Interviewer: This site on a bacterial response regulatory domain-containing protein mixes an exposed strand edge, greasy side chains and acidic groups. How does a minibinder satisfy all three?

The target is MDKAILCVDDEKSILDSLKGQLKRNLGHDFIIEQAEDAKEAMEVLEELMLEQDIQVVVIVSDWLMPDIKGDEFLTEVHARWPGIKKILLTGHANVDAVQRLTNNDSLYAMLQKPWQEDELINTIQSGL

The starting binder is HPRTLAETRRLVRDFGRELQARGIIRVSPTLDTVTPLKKGPEARALFQEFFRLWFRLHELRRRAQQ

Computed backbone of the complex, before any changes:
Amino acid sequence: MDKAILCVDDEKSILDSLKGQLKRNLGHDFIIEQAEDAKEAMEVLEELMLEQDIQVVVIVSDWLMPDIKGDEFLTEVHARWPGIKKILLTGHANVDAVQRLTNNDSLYAMLQKPWQEDELINTIQSGL
Amino acid sequence: HPRTLAETRRLVRDFGRELQARGIIRVSPTLDTVTPLKKGPEARALFQEFFRLWFRLHELRRRAQQ
């Protein structure tokens, strides 16, 4: 069964950096996919896992965007696919949303932006 | 008076080390990466207290870089 890692961020430069770092370190073993918001991310998850039989094992996300209820996205992902490890890259404080994620045990790890490549890769690999 | 960056970093490091020794979280030596390890209401309350300090540290570090 093919395996994938999904990157979610509304900033293209962040997505490009994530994709480059993940492909360089993990691209032999994992398909690296991306999405620019929660709606696209859900569509990608459904396509990969329900239609293509590809297991998404990790989501790397900065969902703390002003116009998106990102905790609703991650809560829905956890309810449907509790095995996906959710890693947050945070550049903004949203304590209430993080509290909700920790209350339902859906958060695997948090990294502060800017992040170090080796810390991101080690964090992903520890969750596999 | 409000805590300084140095005071906040020390609190995060010390509290993080305590929670890590108790198996409640894992925190990187840089303090940039945090993994919650333990479930339950007591662990959750400690996560929330730790995360408040951790986010404050991030805010202070960002301001100091301006």
């Amino acid at each position: 069964m093919d395996k994938a890692i999904l990157c979610v961020d509304d900033e293209k430069s962040i997505l490009d950096s994530l994709k480059g770092q993940l492909k360089r370190n993990l691209g032999h073993d994992f398909i690296i996919e991306q999405a620019e918001d929660a709606k696209e991310a859900m569509e990608v998850l459904e396509e990969l896992m329900l239609e293509q039989d590809i297991q998404v094992v990790v989501i790397v996300s900065d969902w703390l965007m002003p116009d998106i209820k990102g905790d609703e996205f991650l809560t829905e992902v956890h309810a449907r696919w509790p095995g996906i490890k959710k890693i947050l890259l945070t550049g903004h404080a949203n304590v209430d949303a993080v509290q909700r994620l920790t209350n339902n045990d859906s958060l695997y790890a948090m990294l502060q932006k800017p992040w170090q490549e080796d810390e991101l890769i080690n964090t992903i690999q520890s969750g596999l | 008076h409000p805590r300084t960056l140095a005071e906040t970093r020390r609190l995060v490091r010390d509290f993080g080390r305590e929670l890590q020794a108790r198996g409640i979280i894992r925190v990187s030596p840089t303090l940039d990466t945090v993994t919650p390890l333990k479930k339950g209401p007591e662990a959750r309350a400690l996560f929330q207290e730790f995360f408040r300090l951790w986010f404050r540290l991030h805010e202070l570090r960002r301001r100091a870089q301006q």

Designer: It lays a strand along target M110 and Q112, sets a helix against V98 and T102, and offers hydroxyls to E119. Every structure and every change in binding here is a prediction, not a measurement. Each step edits the parent, the best binder so far.

Interviewer: What happens with R26H, in the binder's first strand, and R61F, in its second helix?

Designer: The pair scores far below the parent. R26 only grazes target Y108, and R61 has no lasting contact. The variant has no reliable pose, and the contacts don't explain why.

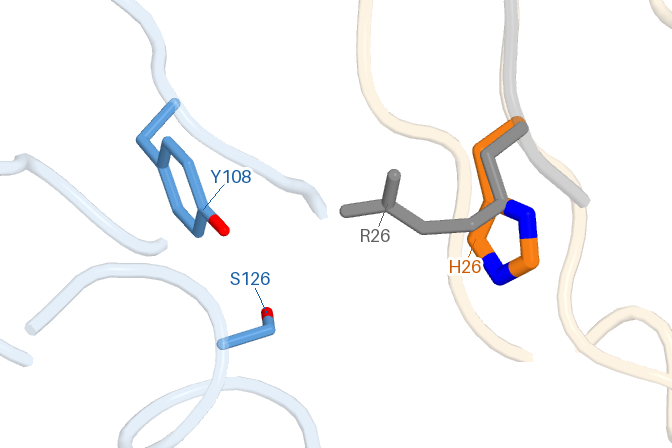
R26H overlaid on the parent's pose near target Y108 and S126, with the old side chain gray, the new one orange and target residues blue. Each close-up shows one of several predicted models, with close polar atoms joined by dashes; the text goes by what most predictions agree on, which may be fewer bonds.

Interviewer: And D32S, T35W, F47Y and H58N together?

Designer: They score about level with the parent. S32 keeps the backbone hydrogen bond to target Q112 and removes a negative charge near E119. W35 reaches beyond target Y108 to A109 and T123, Y47 meets T102, and N58 still touches Q112. Binder T30 and R44 lose contacts, so gains and losses may cancel.

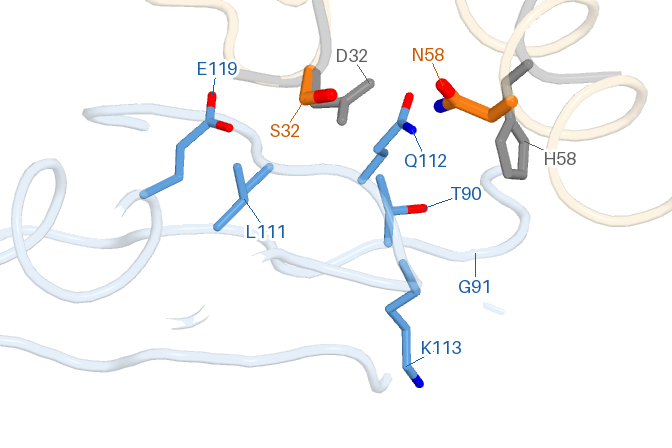
D32S and H58N near target L111, Q112 and E119.

Interviewer: What about K39N, in the loop after the second strand?

Designer: The prediction hardly moves. K39 rests against target D105, which the shorter asparagine only brushes, so that contact seems dispensable.

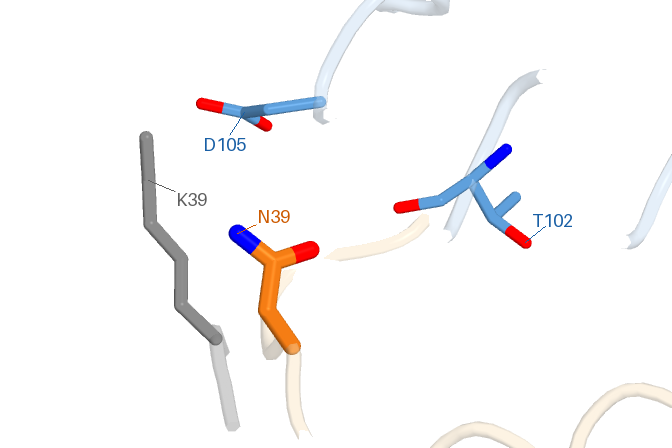
K39N beside target T102 and D105.

Interviewer: How does Q48N do, in the second helix?

Designer: It comes out behind in the prediction. Q48 lies against target Q99 and hydrogen-bonds to N103. An amide one carbon shorter may reach poorly in this setting, but the pose is too uncertain to tell.

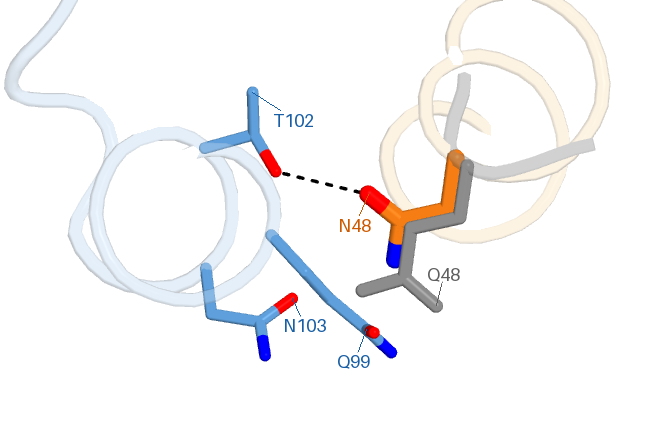
Q48N near target Q99, T102 and N103.

Interviewer: And S28D, in the loop between the strands?

Designer: That scores far below the parent, with no dependable pose. Serine hydrogen-bonds to target E119. Aspartate probably replaces that attraction with repulsion between carboxylates.

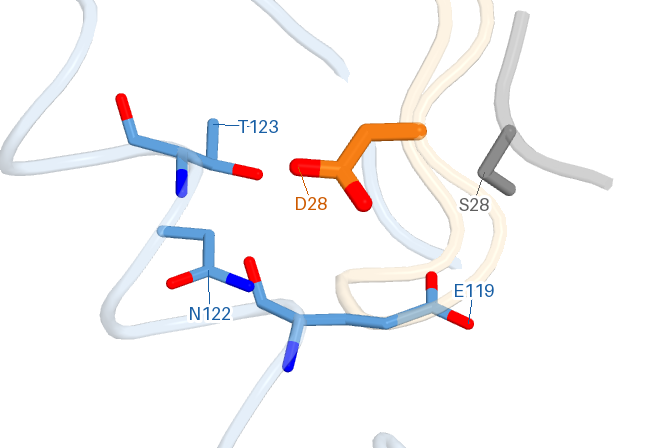
S28D overlaid on the parent's pose near target E119, N122 and T123.

Interviewer: What does F47Y do alone?

Designer: It roughly ties with the parent. Tyrosine settles against target T102, which phenylalanine only skims. Binder K39 gains a salt bridge to target D105, but R44 and Q48 each lose a hydrogen bond to target N103.

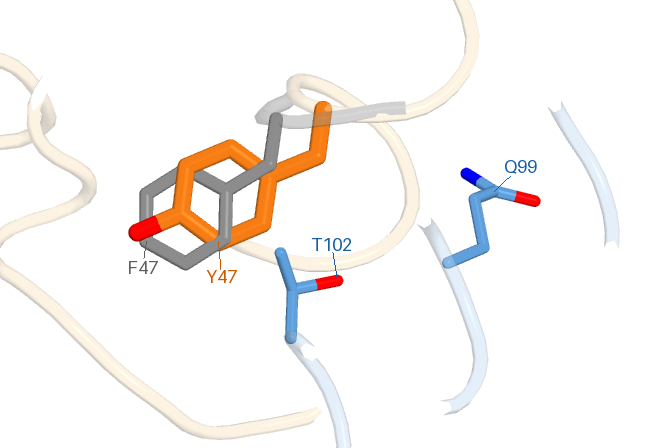
F47Y beside target Q99 and T102.

Interviewer: And T33R, in the second strand?

Designer: It comes out far behind in the prediction, without a trustworthy pose. Threonine both nestles against target L111 and hydrogen-bonds to E119. Arginine's charge might suit E119, but its length probably doesn't fit.

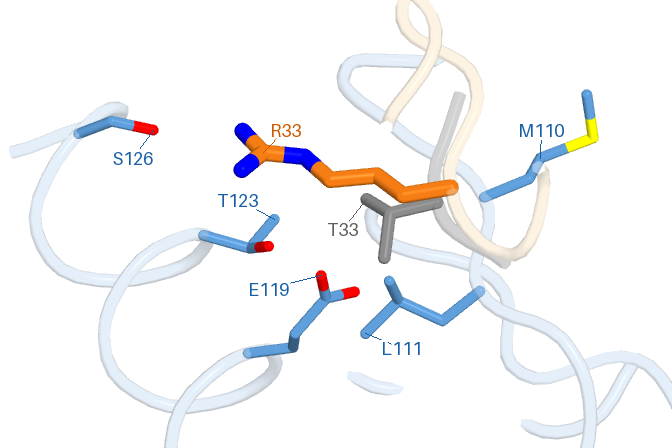
T33R near target M110, L111 and E119.

Interviewer: Further along that strand, what about T35I with P36V?

Designer: This variant scores far above the parent and replaces it. I35 extends threonine's contact with target Y108 to A109 and T123. V36 lies against Y108 and forms a backbone hydrogen bond with it, where proline hardly made contact. Proline lacks a backbone NH, so valine plausibly extends the strand pairing, though neither edit is tested alone.

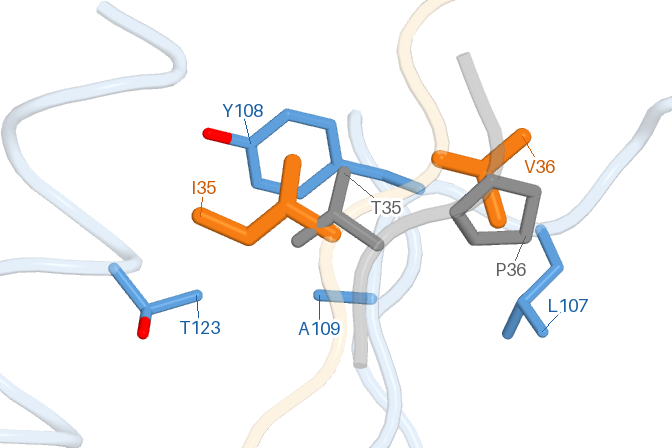
T35I and P36V along target Y108, A109 and T123.

Interviewer: How does F55L fare, in the second helix?

Designer: It comes out ahead in the prediction and is carried forward. Phenylalanine touches target T90, A93, V98 and M110, while leucine touches L64, A93 and V95. Binder V34 and F51 gain contacts with target M110 and L88 respectively, suggesting that the smaller side chain lets its neighbors settle in.

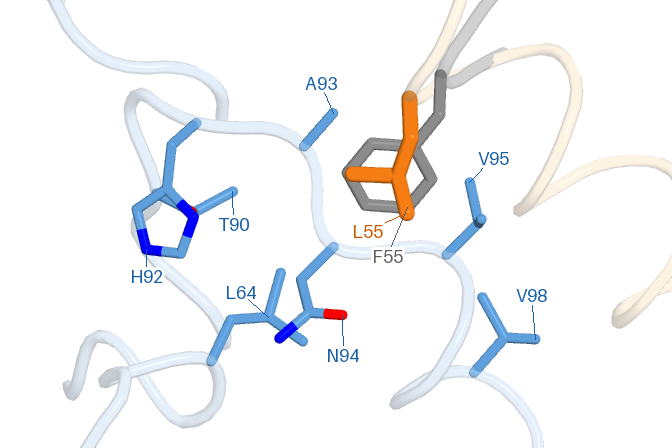
F55L among target L64, A93, V95 and V98.

Interviewer: What does Q48N do on this parent?

Designer: It scores far below it. Asparagine hydrogen-bonds to target T102 and N103 but loses glutamine's packing against V98 and T102. The new V34 and F51 contacts also vanish. Here, an extra hydrogen bond apparently doesn't repay lost packing.

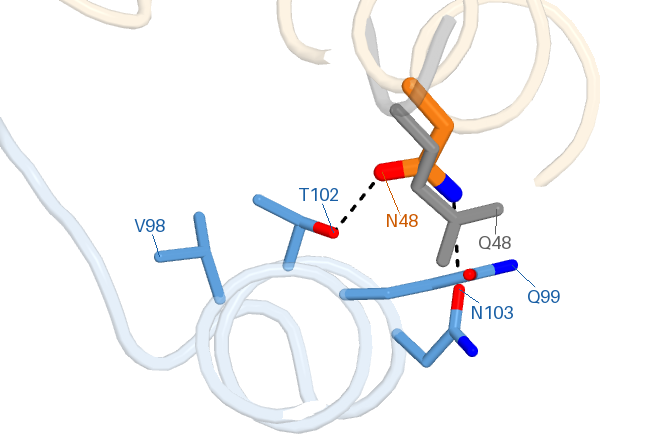
Q48N beside target V98, T102 and N103.

Interviewer: And V36Y, K39E, R52Y and E59Q?

Designer: Together they land far behind in the prediction. Y36 keeps the backbone bond to target Y108 but loses the packing. E39 drops lysine's contacts with target D105, perhaps through charge repulsion. Y52 shifts from target V98 to V95, and position 59 still only grazes A93. No single edit can be blamed.

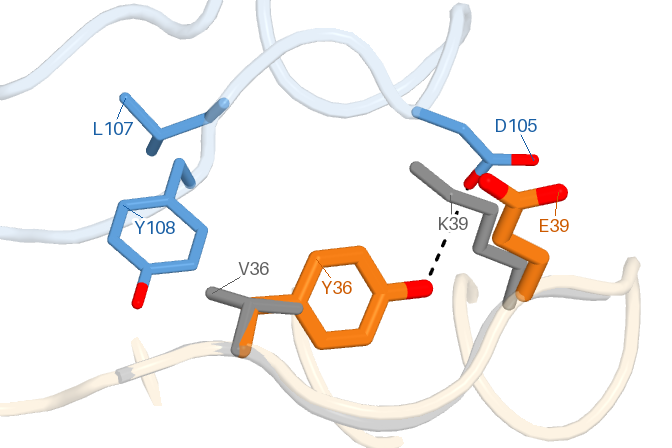
V36Y and K39E near target D105, L107 and Y108.

Interviewer: What about W54R, in the second helix?

Designer: It scores far below the parent. Tryptophan covers target T90, M110, L111 and Q112, while arginine keeps only M110. A flexible, charged chain seems a poor substitute for that broad ring.

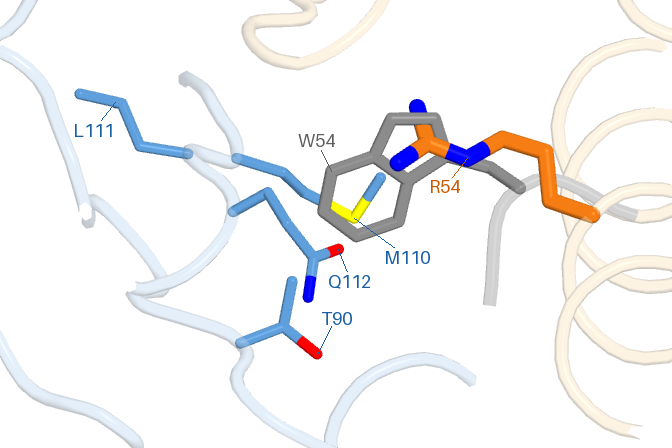
W54R against target T90, M110, L111 and Q112.

Interviewer: And I35V with G40R?

Designer: The pair comes out behind in the prediction. The shorter V35 keeps target Y108 and touches A109, but loses T123. In the loop, R40 loses glycine's backbone hydrogen bond to target D105. Either loss could matter.

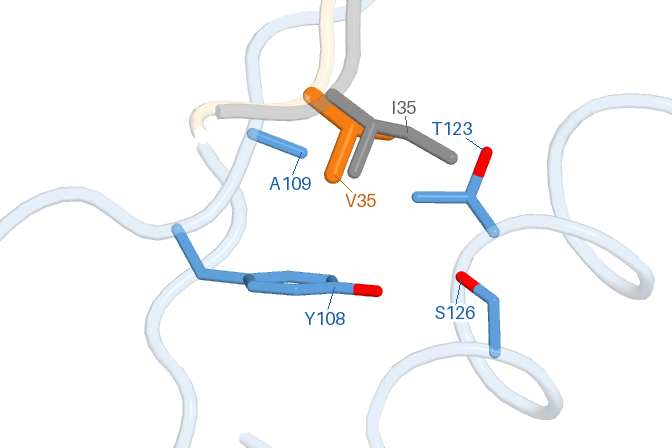
I35V near target Y108, A109 and T123.

Interviewer: How about K39Q, Q48E, F51M and E59A?

Designer: That set scores below the parent. F51 spans target L88, V98, L101, T102, L107 and M110, while methionine keeps just V98 and M110. That is a plausible cause, but Q39 also loses a hydrogen bond to target D105, E48 trades V98 for Q99, and A59 has no lasting contact.

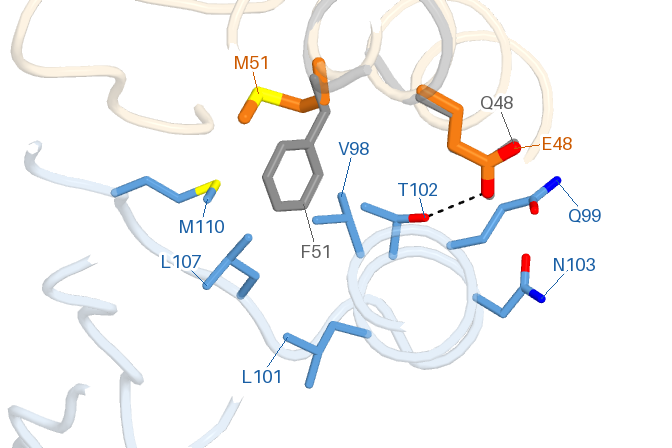
F51M and Q48E near target V98, Q99, T102 and M110.

Interviewer: And Q20E, D32N, F47I and Q48N?

Designer: They come out ahead in the prediction, and all four enter the parent. E20, in the first helix, stays clear of the target, and N32 keeps the backbone bond to target Q112. I47 retains target T102 but gives up L107 and M110. N48 lies against target Q99 and T102 and hydrogen-bonds to N103, while binder T30 regains a bond to E119. Since Q48N alone scores below both earlier parents, its effect seems to depend on its company, perhaps the smaller neighbor at 47.

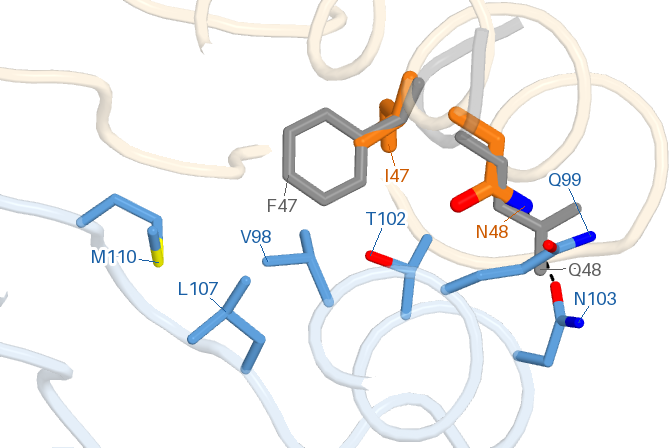
Q48N and F47I near target Q99, T102 and N103.

Interviewer: What about L11R, in the first helix, with T30S, in the loop between the strands?

Designer: The prediction is essentially unchanged, so the parent stays. Neither residue at 11 engages the target, and serine preserves threonine's hydrogen bond to target E119.

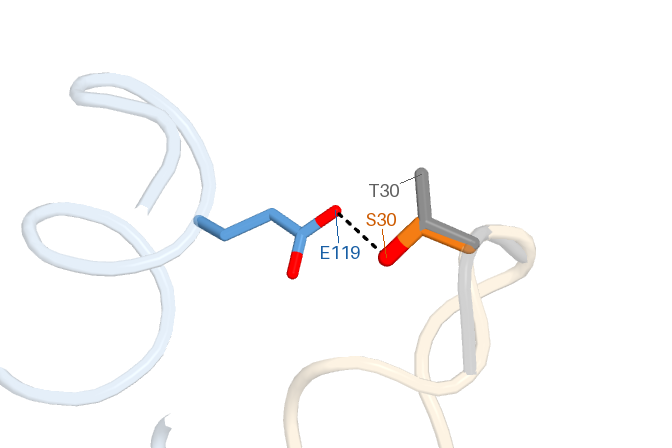
T30S, from the variant with L11R, beside target E119.

Interviewer: And R17A with T30S?

Designer: That also scores about even. Position 17, in the first helix, makes no lasting contact either way, and S30 again bonds to target E119. The hydroxyl appears sufficient without threonine's methyl.

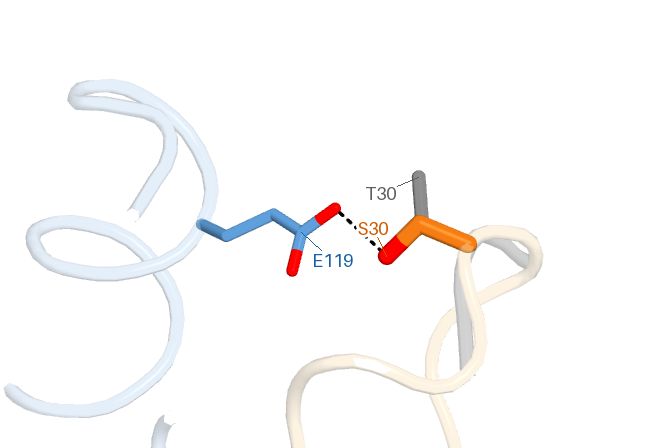
T30S, from the variant with R17A, beside target E119.

Interviewer: Which design is best overall?

Designer: The one carrying Q20E, D32N, T35I, P36V, F47I, Q48N and F55L. It scores far above the start, with a confidently predicted interface.

Its sequence is HPRTLAETRRLVRDFGRELEARGIIRVSPTLNTVIVLKKGPEARALINEFFRLWLRLHELRRRAQQ

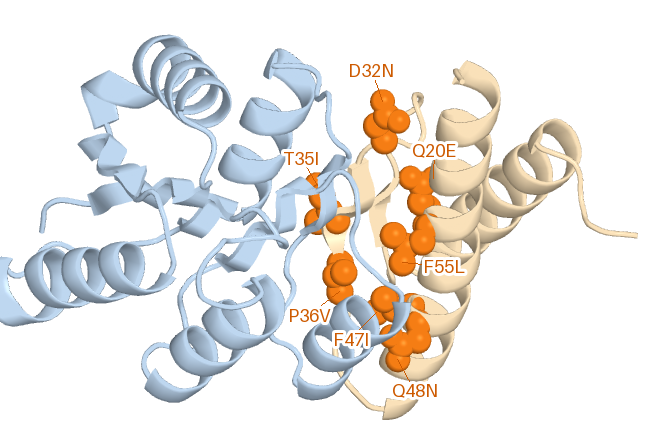
The final complex, with the target pale blue, the binder pale orange and side chains that differ from the start as orange spheres.

Interviewer: So what does this target want from a binder?

Designer: The predictions favor backbone pairing from binder positions 32, 34 and 36 to target Q112, M110 and Y108, with branched hydrophobic side chains at 35 and 36. They favor small hydroxyl residues at 28, 30 and 33 around target E119. On the binder's helix, they favor aromatic F51 and W54 over target M110, and leucine at 55 against V95 and V98. Binder R44 pairs with target D105 throughout the start and final designs, although no edit tests it.

They argue against an acid at 28, arginine at 33 or 54 and, less certainly, proline at 36. At 48 they favor glutamine over asparagine as a lone choice, with asparagine coming out ahead only alongside other edits.